The target is the copper chaperone PCu(A)C from Alphaproteobacteria.

Target sequence: MSTVSRYGALALALLFIAPTAWAQDYTQGDLKIVRPWARETARMARAGGAFMTIENTGGAPDRLLKAASPVAARTEVHTVIQDGDVMRMREVPAIDLAPKAKVELKPGGYHVMLMELKAPLKAGDRFPLTLTFEKAGTITVDISVEKLSGTAPDHGKMKH

Starting minibinder sequence: SDDDEEEIEEILRNHAEQILIQLWYIMKKLEEELEAGEDDEFDAEEKREILEILAAIANYLQREYFQ

Backbone model:
């Protein structure tokens, strides 16, 4: 095997591993969208969840009004609320982003619900999600699909 | 051991996450059918009974894994 062929394959592998994995933070005006991700779904799943942290670094309030993605027929913003001793899921018309706040969209809390998935979400895939903010406007981010299994102890700390 | 227990709990939480998403989707669809007055395979009473069962399961998973 020639030296050029070996180095070419190595350089290509490093490119796939390093740069694409770390373009996970997005900025739109004063808003920072940190680590947008989704969990892989089973083959028969009709819905999926997408998660991220939205940081308002500015002095003015904003609101997340809606989300959309071509991977689902319908996309909604949801939360889980406590109603007495029952936890309920509820669609919300907006998520308030107070000045200087960090708002987590995470499993069991605020989340983006992808309804009527056109195909299963598979680990290692990426898909676009378009977010519409009241003041900052519209941005499309790439959602990284992560695997369902969390068997590696060293990697678990990065996915809290 | 402790490391094995943490791995198993993370796996369970990840599966609970996926189950919850599917349960909430099914419950949302049934609620929409009730609002629209649709009587297909199940009538309104049957849909309300199914919703109660799904809500109990979803509430258990939410409390057990996400509080």

All structures and outcomes described here are computed predictions rather than laboratory measurements.

The binder mutant Asn14→Tyr + Gln62→Ile is predicted to weaken binding greatly. In the starting design, Asn14 hydrogen-bonds to the target's Arg39 and Leu148 backbone, and Gln62 to the backbone of target Gly108. Isoleucine has no polar side-chain group and tyrosine is much larger than asparagine, so either swap could disrupt these bonds. The mutant cannot be placed reliably on the target, and the starting design remains the parent sequence.

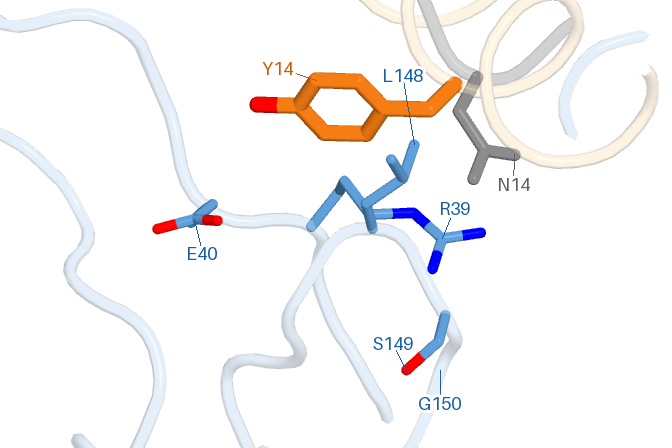
Binder swap Asn14→Tyr, with the old side chain in gray, the new one in orange, and target residues including Arg39 and Leu148 in blue. Only one of the repeated predictions is pictured each time, with dashes for its possible hydrogen bonds; the text goes by what most predictions agree on, which may be fewer bonds.

Glu17→Lys + Glu32→Lys is predicted to impair binding severely and is discarded. The two binder glutamates form salt bridges with target Arg39 and Arg74, respectively. No dependable model of the new complex emerges, but placing lysines opposite these arginines plausibly turns attraction into repulsion.

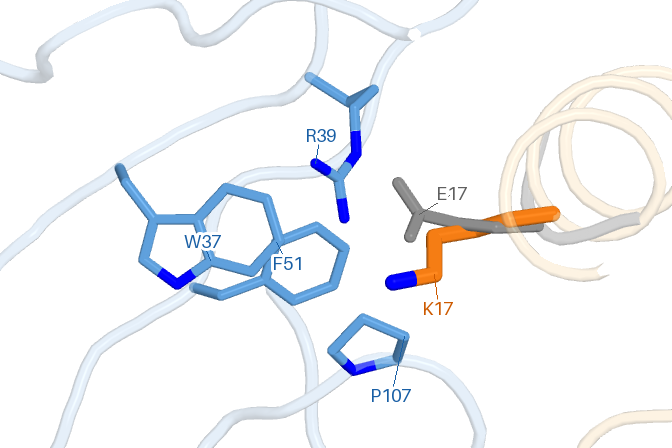
Glu17→Lys, laid onto the parent's pose, beside target Arg39, Phe51 and Pro107.

With Asn59→Ser + Gln62→Leu + Arg63→Lys, binding is predicted to strengthen. Ser59 and Lys63 preserve hydrogen bonds to the target backbone at Met87 and Asp85, respectively, and both now rest against Met87. Leu62 gives up the bond to target Gly108 but stays against Val80 and Met87, nonpolar neighbours that suit leucine. A closer fit around this methionine may explain the gain, although no swap can be credited alone. This mutant becomes the parent sequence.

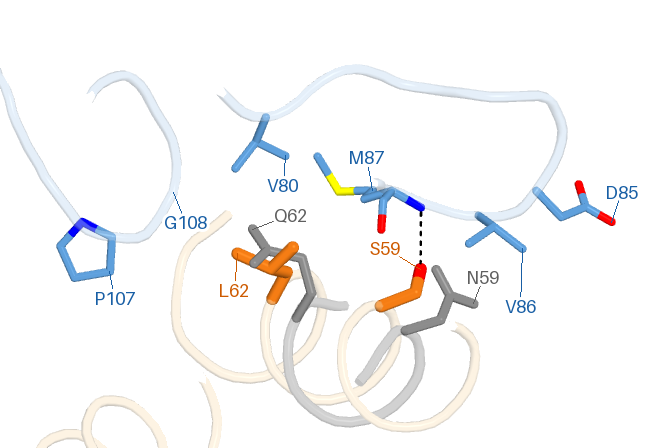
Gln62→Leu and Asn59→Ser with target Val80, Val86, Met87 and Gly108.

Glu17→Tyr + Lys29→Arg is predicted to weaken binding, so neither swap is kept. Tyr17 lies against target Arg39, Phe51 and Pro107 but cannot reproduce the glutamate's salt bridge to Arg39. Arg29, though still positive, only grazes target Glu116, with which the lysine pairs. The aromatic contact apparently fails to make up for the lost charge pairs.

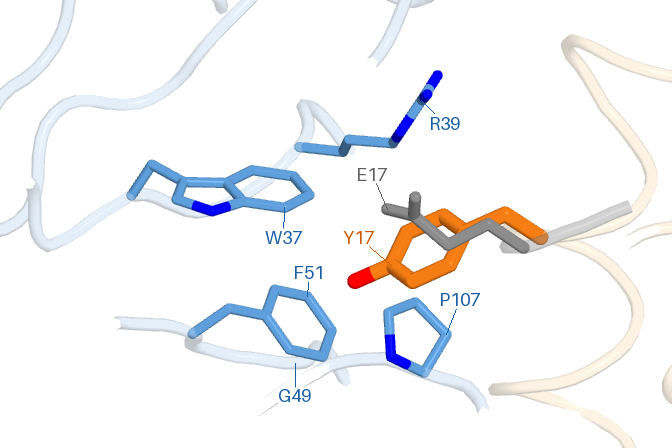
Glu17→Tyr among target Arg39, Phe51 and Pro107.

The mutant Gln18→Ile + Gln22→Ile is predicted to impair binding markedly. In the parent sequence, both glutamines hydrogen-bond to the target backbone, Gln18 at Glu40 and Gln22 at Arg46 and Ala47. Ile18 finds packing against target Arg39 and Leu148, whereas Ile22 makes no lasting contact. Exposed backbone in these loops probably favors a polar partner, and both glutamines are retained.

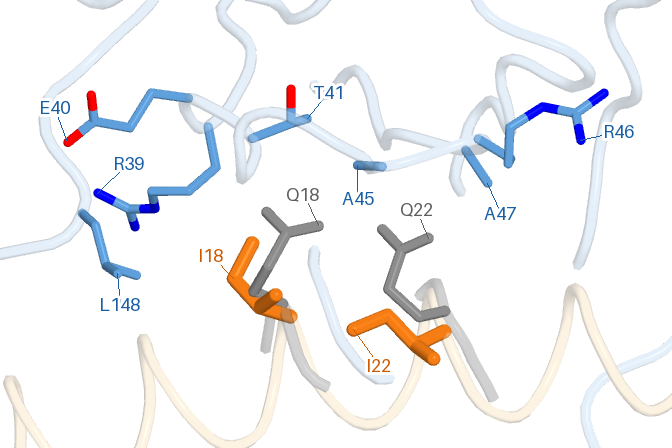
Gln18→Ile and Gln22→Ile near target Arg39, Glu40, Arg46 and Ala47.

Binding is predicted to weaken sharply with Glu10→Met + Glu17→Lys, which is also set aside. Binder Glu10 sits near target Asp154, so removing its charge should, if anything, relieve repulsion. Suspicion therefore falls on Lys17, which again replaces the acidic partner of target Arg39 with a positive group. The mutant's position is too uncertain to confirm this reading.

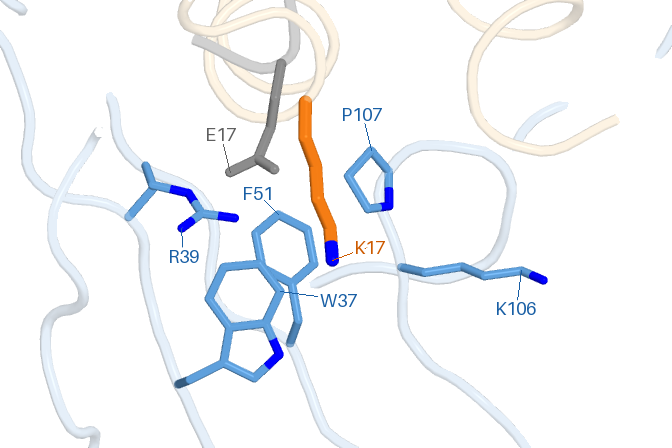
Glu17→Lys, superimposed on the parent's pose, with target Arg39, Lys106 and Pro107.

Glu7→Arg + Gln22→His is predicted to impair binding and is not adopted. Binder position 7 is peripheral, losing only a glancing contact with target Pro153. His22 keeps the glutamine's packing on target Ala45 and its bond to the Arg46 backbone, but not the bond to Ala47. Binder Asn14 also loses its hold on target Arg39 and Leu148, so the cost may be spread along the first helix.

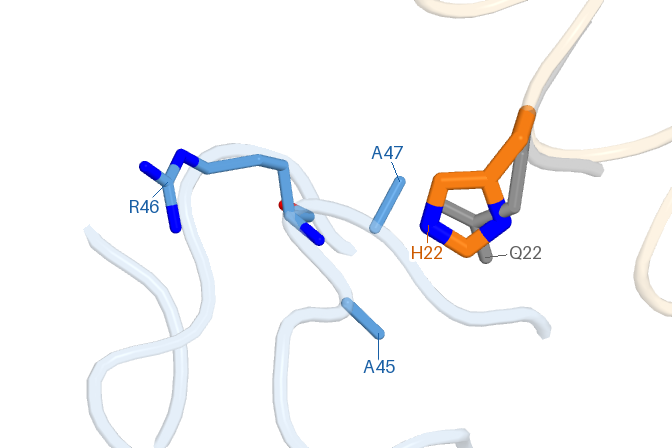
Gln22→His beside target Ala45, Arg46 and Ala47.

The combination Glu17→Ser + Tyr25→Thr + Ser59→Gly is predicted to weaken binding greatly, leaving the parent sequence unchanged. Each swap shortens an interface residue: Glu17 pairs with target Arg39, Tyr25 covers target Arg46, Ala47, Met115 and Glu116, and Ser59 meets target Val86 and Met87. Glycine may also destabilize the second helix. With no reliable bound structure, these possible causes cannot be separated.

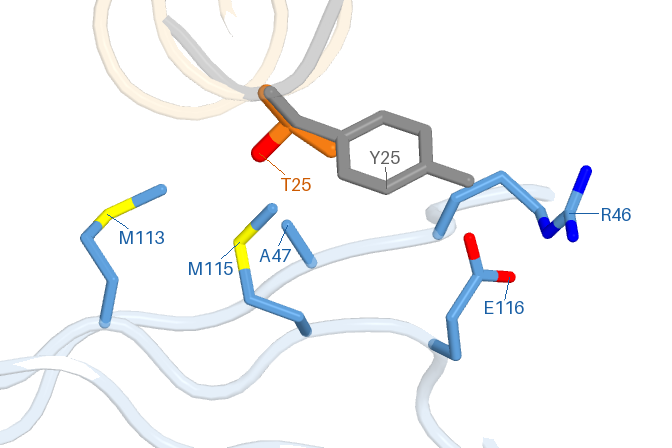
Tyr25→Thr, laid onto the parent's pose, with target Arg46, Met115 and Glu116.

Trp24→Tyr + Tyr60→Phe is predicted to improve binding. Trp24 packs against target Val80, Met89, His111 and Met113. The smaller Tyr24 sits among target Met89, Met113, Met115 and His78, and adds hydrogen bonds to Glu76 and His78. A ring tipped with a hydroxyl seems well suited to this partly polar, methionine-rich surface. Position 60 has no persistent target contact before or after, making Tyr24 the likelier cause, though it is not tested alone. Both swaps are carried forward.

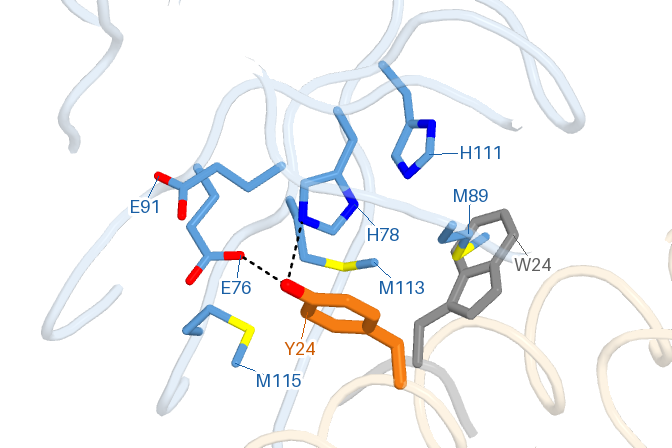
Trp24→Tyr amid target Glu76, His78, Met89, Met113 and Met115.

For Ile21→Leu + Ala36→Gly, binding is predicted to strengthen further, and both swaps enter the parent sequence. Leu21 keeps the contacts with target Gly48 and Met113 while exchanging Ala47 for Gly49. Leucine branches farther from the backbone than isoleucine and may fit better over the space these glycines leave. Nearby, binder Gln22 gains packing on target Ala47, while binder Tyr25 loses that contact and its hydrogen bond to target Glu116. Position 36 stays off the interface, although an indirect effect remains possible.

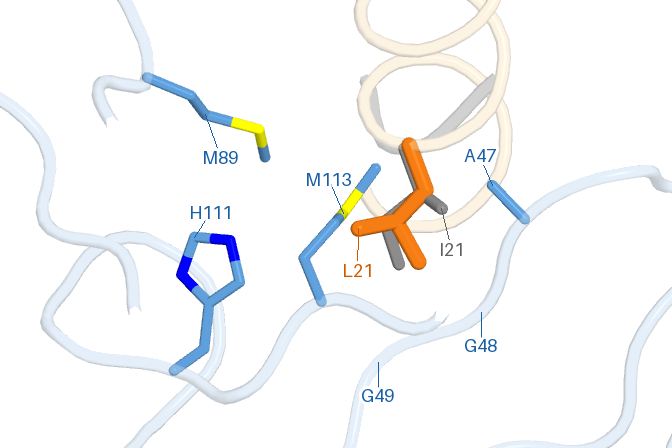
Ile21→Leu with target Ala47, Gly48, Gly49 and Met113.

Asn14→Asp + Gln22→Ala is predicted to impair binding severely and is dropped. Asp14 contacts target Ser149 and Gly150 in place of the asparagine's partners, Arg39 and Leu148. Ala22 forfeits the bonds to the target backbone at Arg46 and Ala47, and binder Tyr25 loses its bond to Arg46 as well. Loosening two separate polar anchors at once probably accounts for the size of the effect.

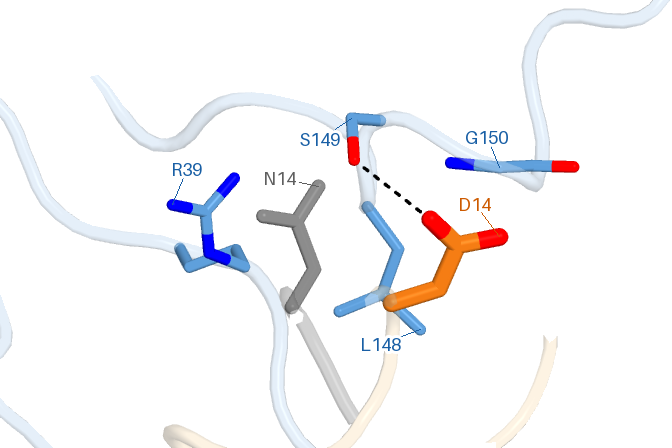
Asn14→Asp near target Arg39, Leu148, Ser149 and Gly150.

Predicted binding is essentially unchanged by Met27→Lys + Glu38→Ile + Ala55→Glu. None of the original residues steadily touches the target. Glu55 gains a salt bridge to target Arg88, Lys27 brushes target Met89, and Ile38 remains out of contact, while binder Gln18 and Ser59 lose some packing. The new bridge may be offset by those losses or simply be worth little. The parent sequence stands.

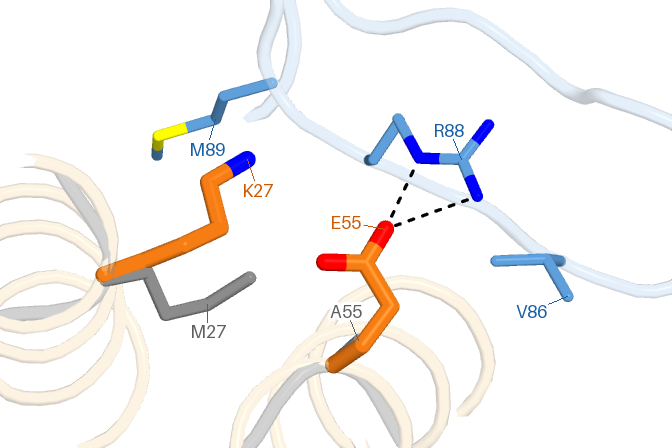
Ala55→Glu and Met27→Lys with target Val86, Arg88 and Met89.

Glu10→Gln + Lys29→Thr + Asp43→Ser is predicted to leave binding about the same and is not retained. Position 10 shifts from target Gly150 to Thr151, and position 43 stays clear of the target. Thr29 loses the salt bridge to target Glu116, while binder Lys28 gains one to target Glu76. The Lys29 bridge thus appears replaceable, which suggests that Tyr17 is the costlier swap in the earlier mutant containing Arg29.

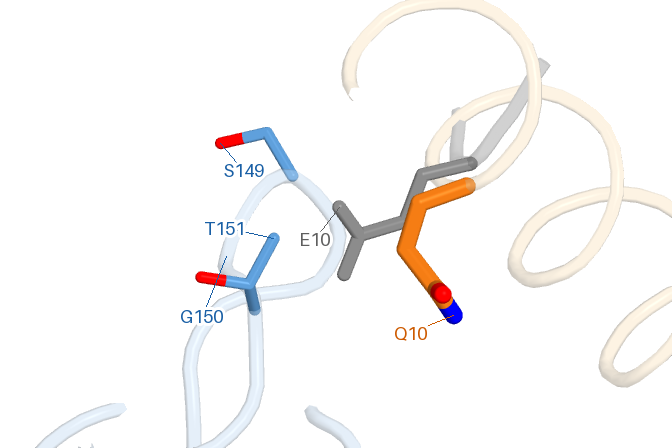
Glu10→Gln alongside target Ser149, Gly150 and Thr151.

The mutant Asn14→Phe + Gln67→Tyr is predicted to weaken binding. Phe14 still lies against target Arg39 and Leu148 but hydrogen-bonds to neither. At the binder's C-terminus, Tyr67 keeps contact with target Met87 and adds packing on Val80 and a bond to the Gly108 backbone. These additions seem insufficient to offset the losses around position 14, and neither swap is kept.

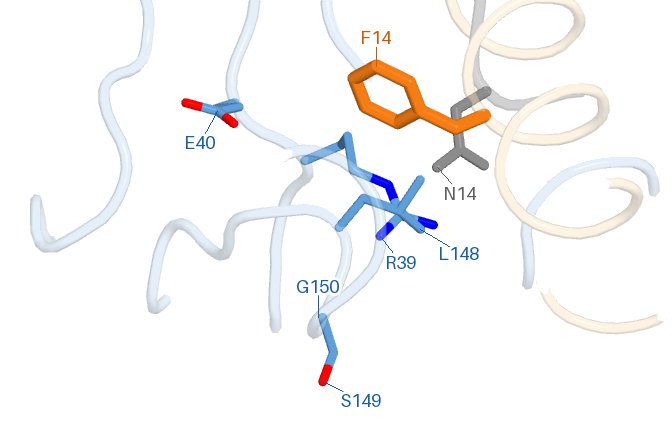
Asn14→Phe beside target Arg39, Leu148 and Ser149.

Tyr24→Met + Ser59→Asn is predicted to impair binding, so the parent sequence is retained. Met24 still touches target His78, Met89 and Met113, but lacks the tyrosine's hydrogen bonds and its contact with Met115. Asn59, the starting residue, bonds to the backbone of target Met87 without the serine's packing there. Both may contribute, and the result is consistent with position 24 needing more than nonpolar bulk.

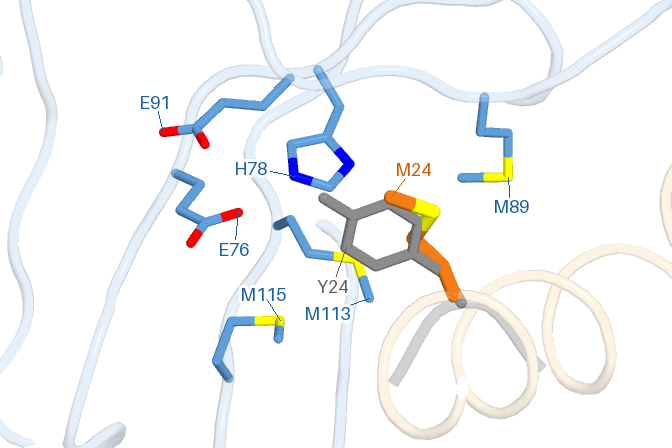
Tyr24→Met among target Glu76, His78, Met89 and Met113.

With Tyr24→His + Lys63→Thr, binding is predicted to weaken greatly. His24 retains a hydrogen bond to target His78, but the shorter side chain reaches neither Glu76 nor Met115. Thr63 loses the bond to the backbone of target Asp85 and scarcely meets Met87. Reduced reach on both helices is a reasonable explanation, and the mutant is discarded.

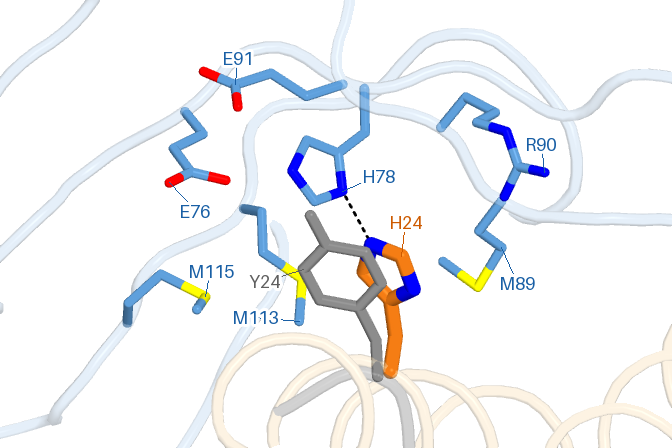
Tyr24→His with target Glu76, His78, Met89 and Met115.

Asn14→Asp + Leu21→Ile is predicted to impair binding and is set aside. Here Asp14 forms a salt bridge with target Arg39 and bonds to Ser149, yet it again abandons Leu148. Ile21 moves back from target Gly49 to Ala47, and binder Gln22 loses its packing on that alanine. Either swap could be responsible, and the added charge pair does not appear to compensate.

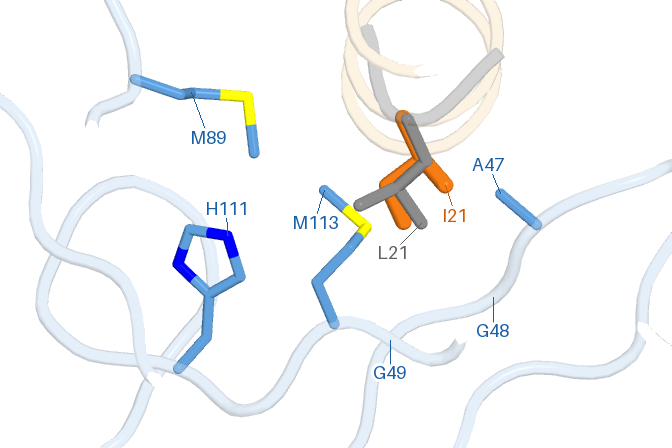
Leu21→Ile near target Ala47, Gly48, Gly49 and Met113.

Little change in binding is predicted for His15→Phe + Leu62→Phe. Phe15 rests on target Leu148 as histidine does, and Phe62 adds target Met89 to the leucine's contacts. Binder Lys63 gains a salt bridge to target Asp85, while binder Lys29 loses its bridge and Ser59 some packing. Both sites seem to tolerate phenylalanine without a net benefit, so the parent sequence stays.

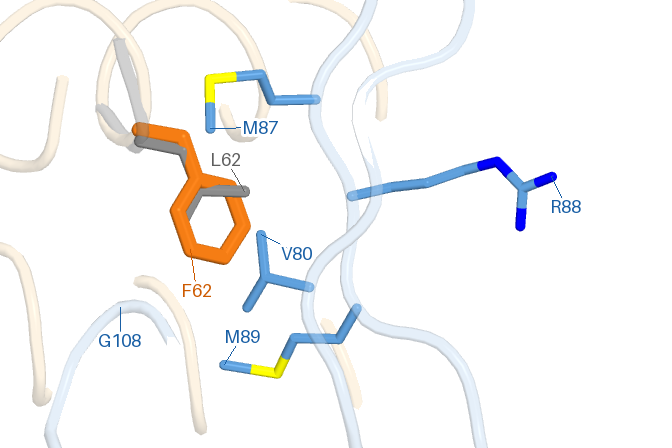
Leu62→Phe with target Val80, Met87, Arg88 and Met89.

The best design overall carries Ile21→Leu + Trp24→Tyr + Ala36→Gly + Asn59→Ser + Tyr60→Phe + Gln62→Leu + Arg63→Lys. Its interface is modelled with confidence, and it is predicted to bind far better than the starting design.

Final sequence: SDDDEEEIEEILRNHAEQILLQLYYIMKKLEEELEGGEDDEFDAEEKREILEILAAIASFLLKEYFQ

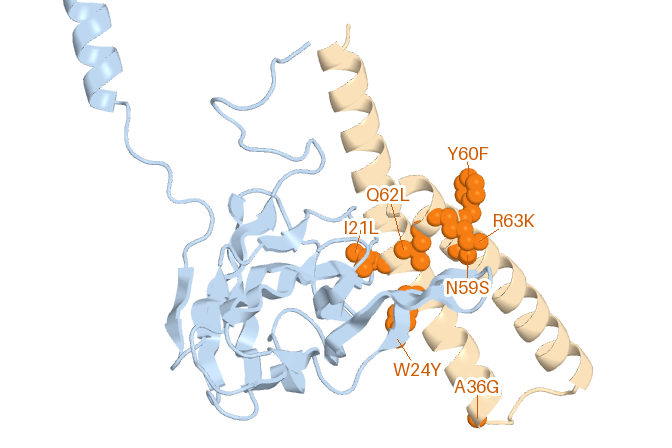
The whole final complex, with the target in pale blue, the binder in pale orange, and side chains that differ from the start as orange spheres.

Against this target, the predictions favor a first helix that combines well-placed polar groups with close packing. They favor glutamate at binder position 17, opposite target Arg39, and amides at 14 and 22, where asparagine reaches the target backbone at Leu148 and glutamine reaches it at Arg46 and Ala47. Leucine is preferred at 21, over target Gly48 and Gly49, and tyrosine at 24, where it meets the target's methionines while bonding to Glu76 and His78. Binder Gln18, Tyr25 and Glu32 also line this face and appear worth keeping. On the second helix, the favored set is a small polar serine at 59, a hydrophobic leucine or phenylalanine at 62 and a long lysine at 63, all gathered around target Met87.

Because every mutant combines swaps, these preferences remain inferences. The predictions argue most clearly against a positive charge at binder position 17, and also against replacing the amides at 14 and 22 or giving up the tyrosine's hydrogen bonds at 24. Extra salt bridges and aromatic contacts at the margins bring no evident predicted gain, and do not appear to substitute for these central interactions.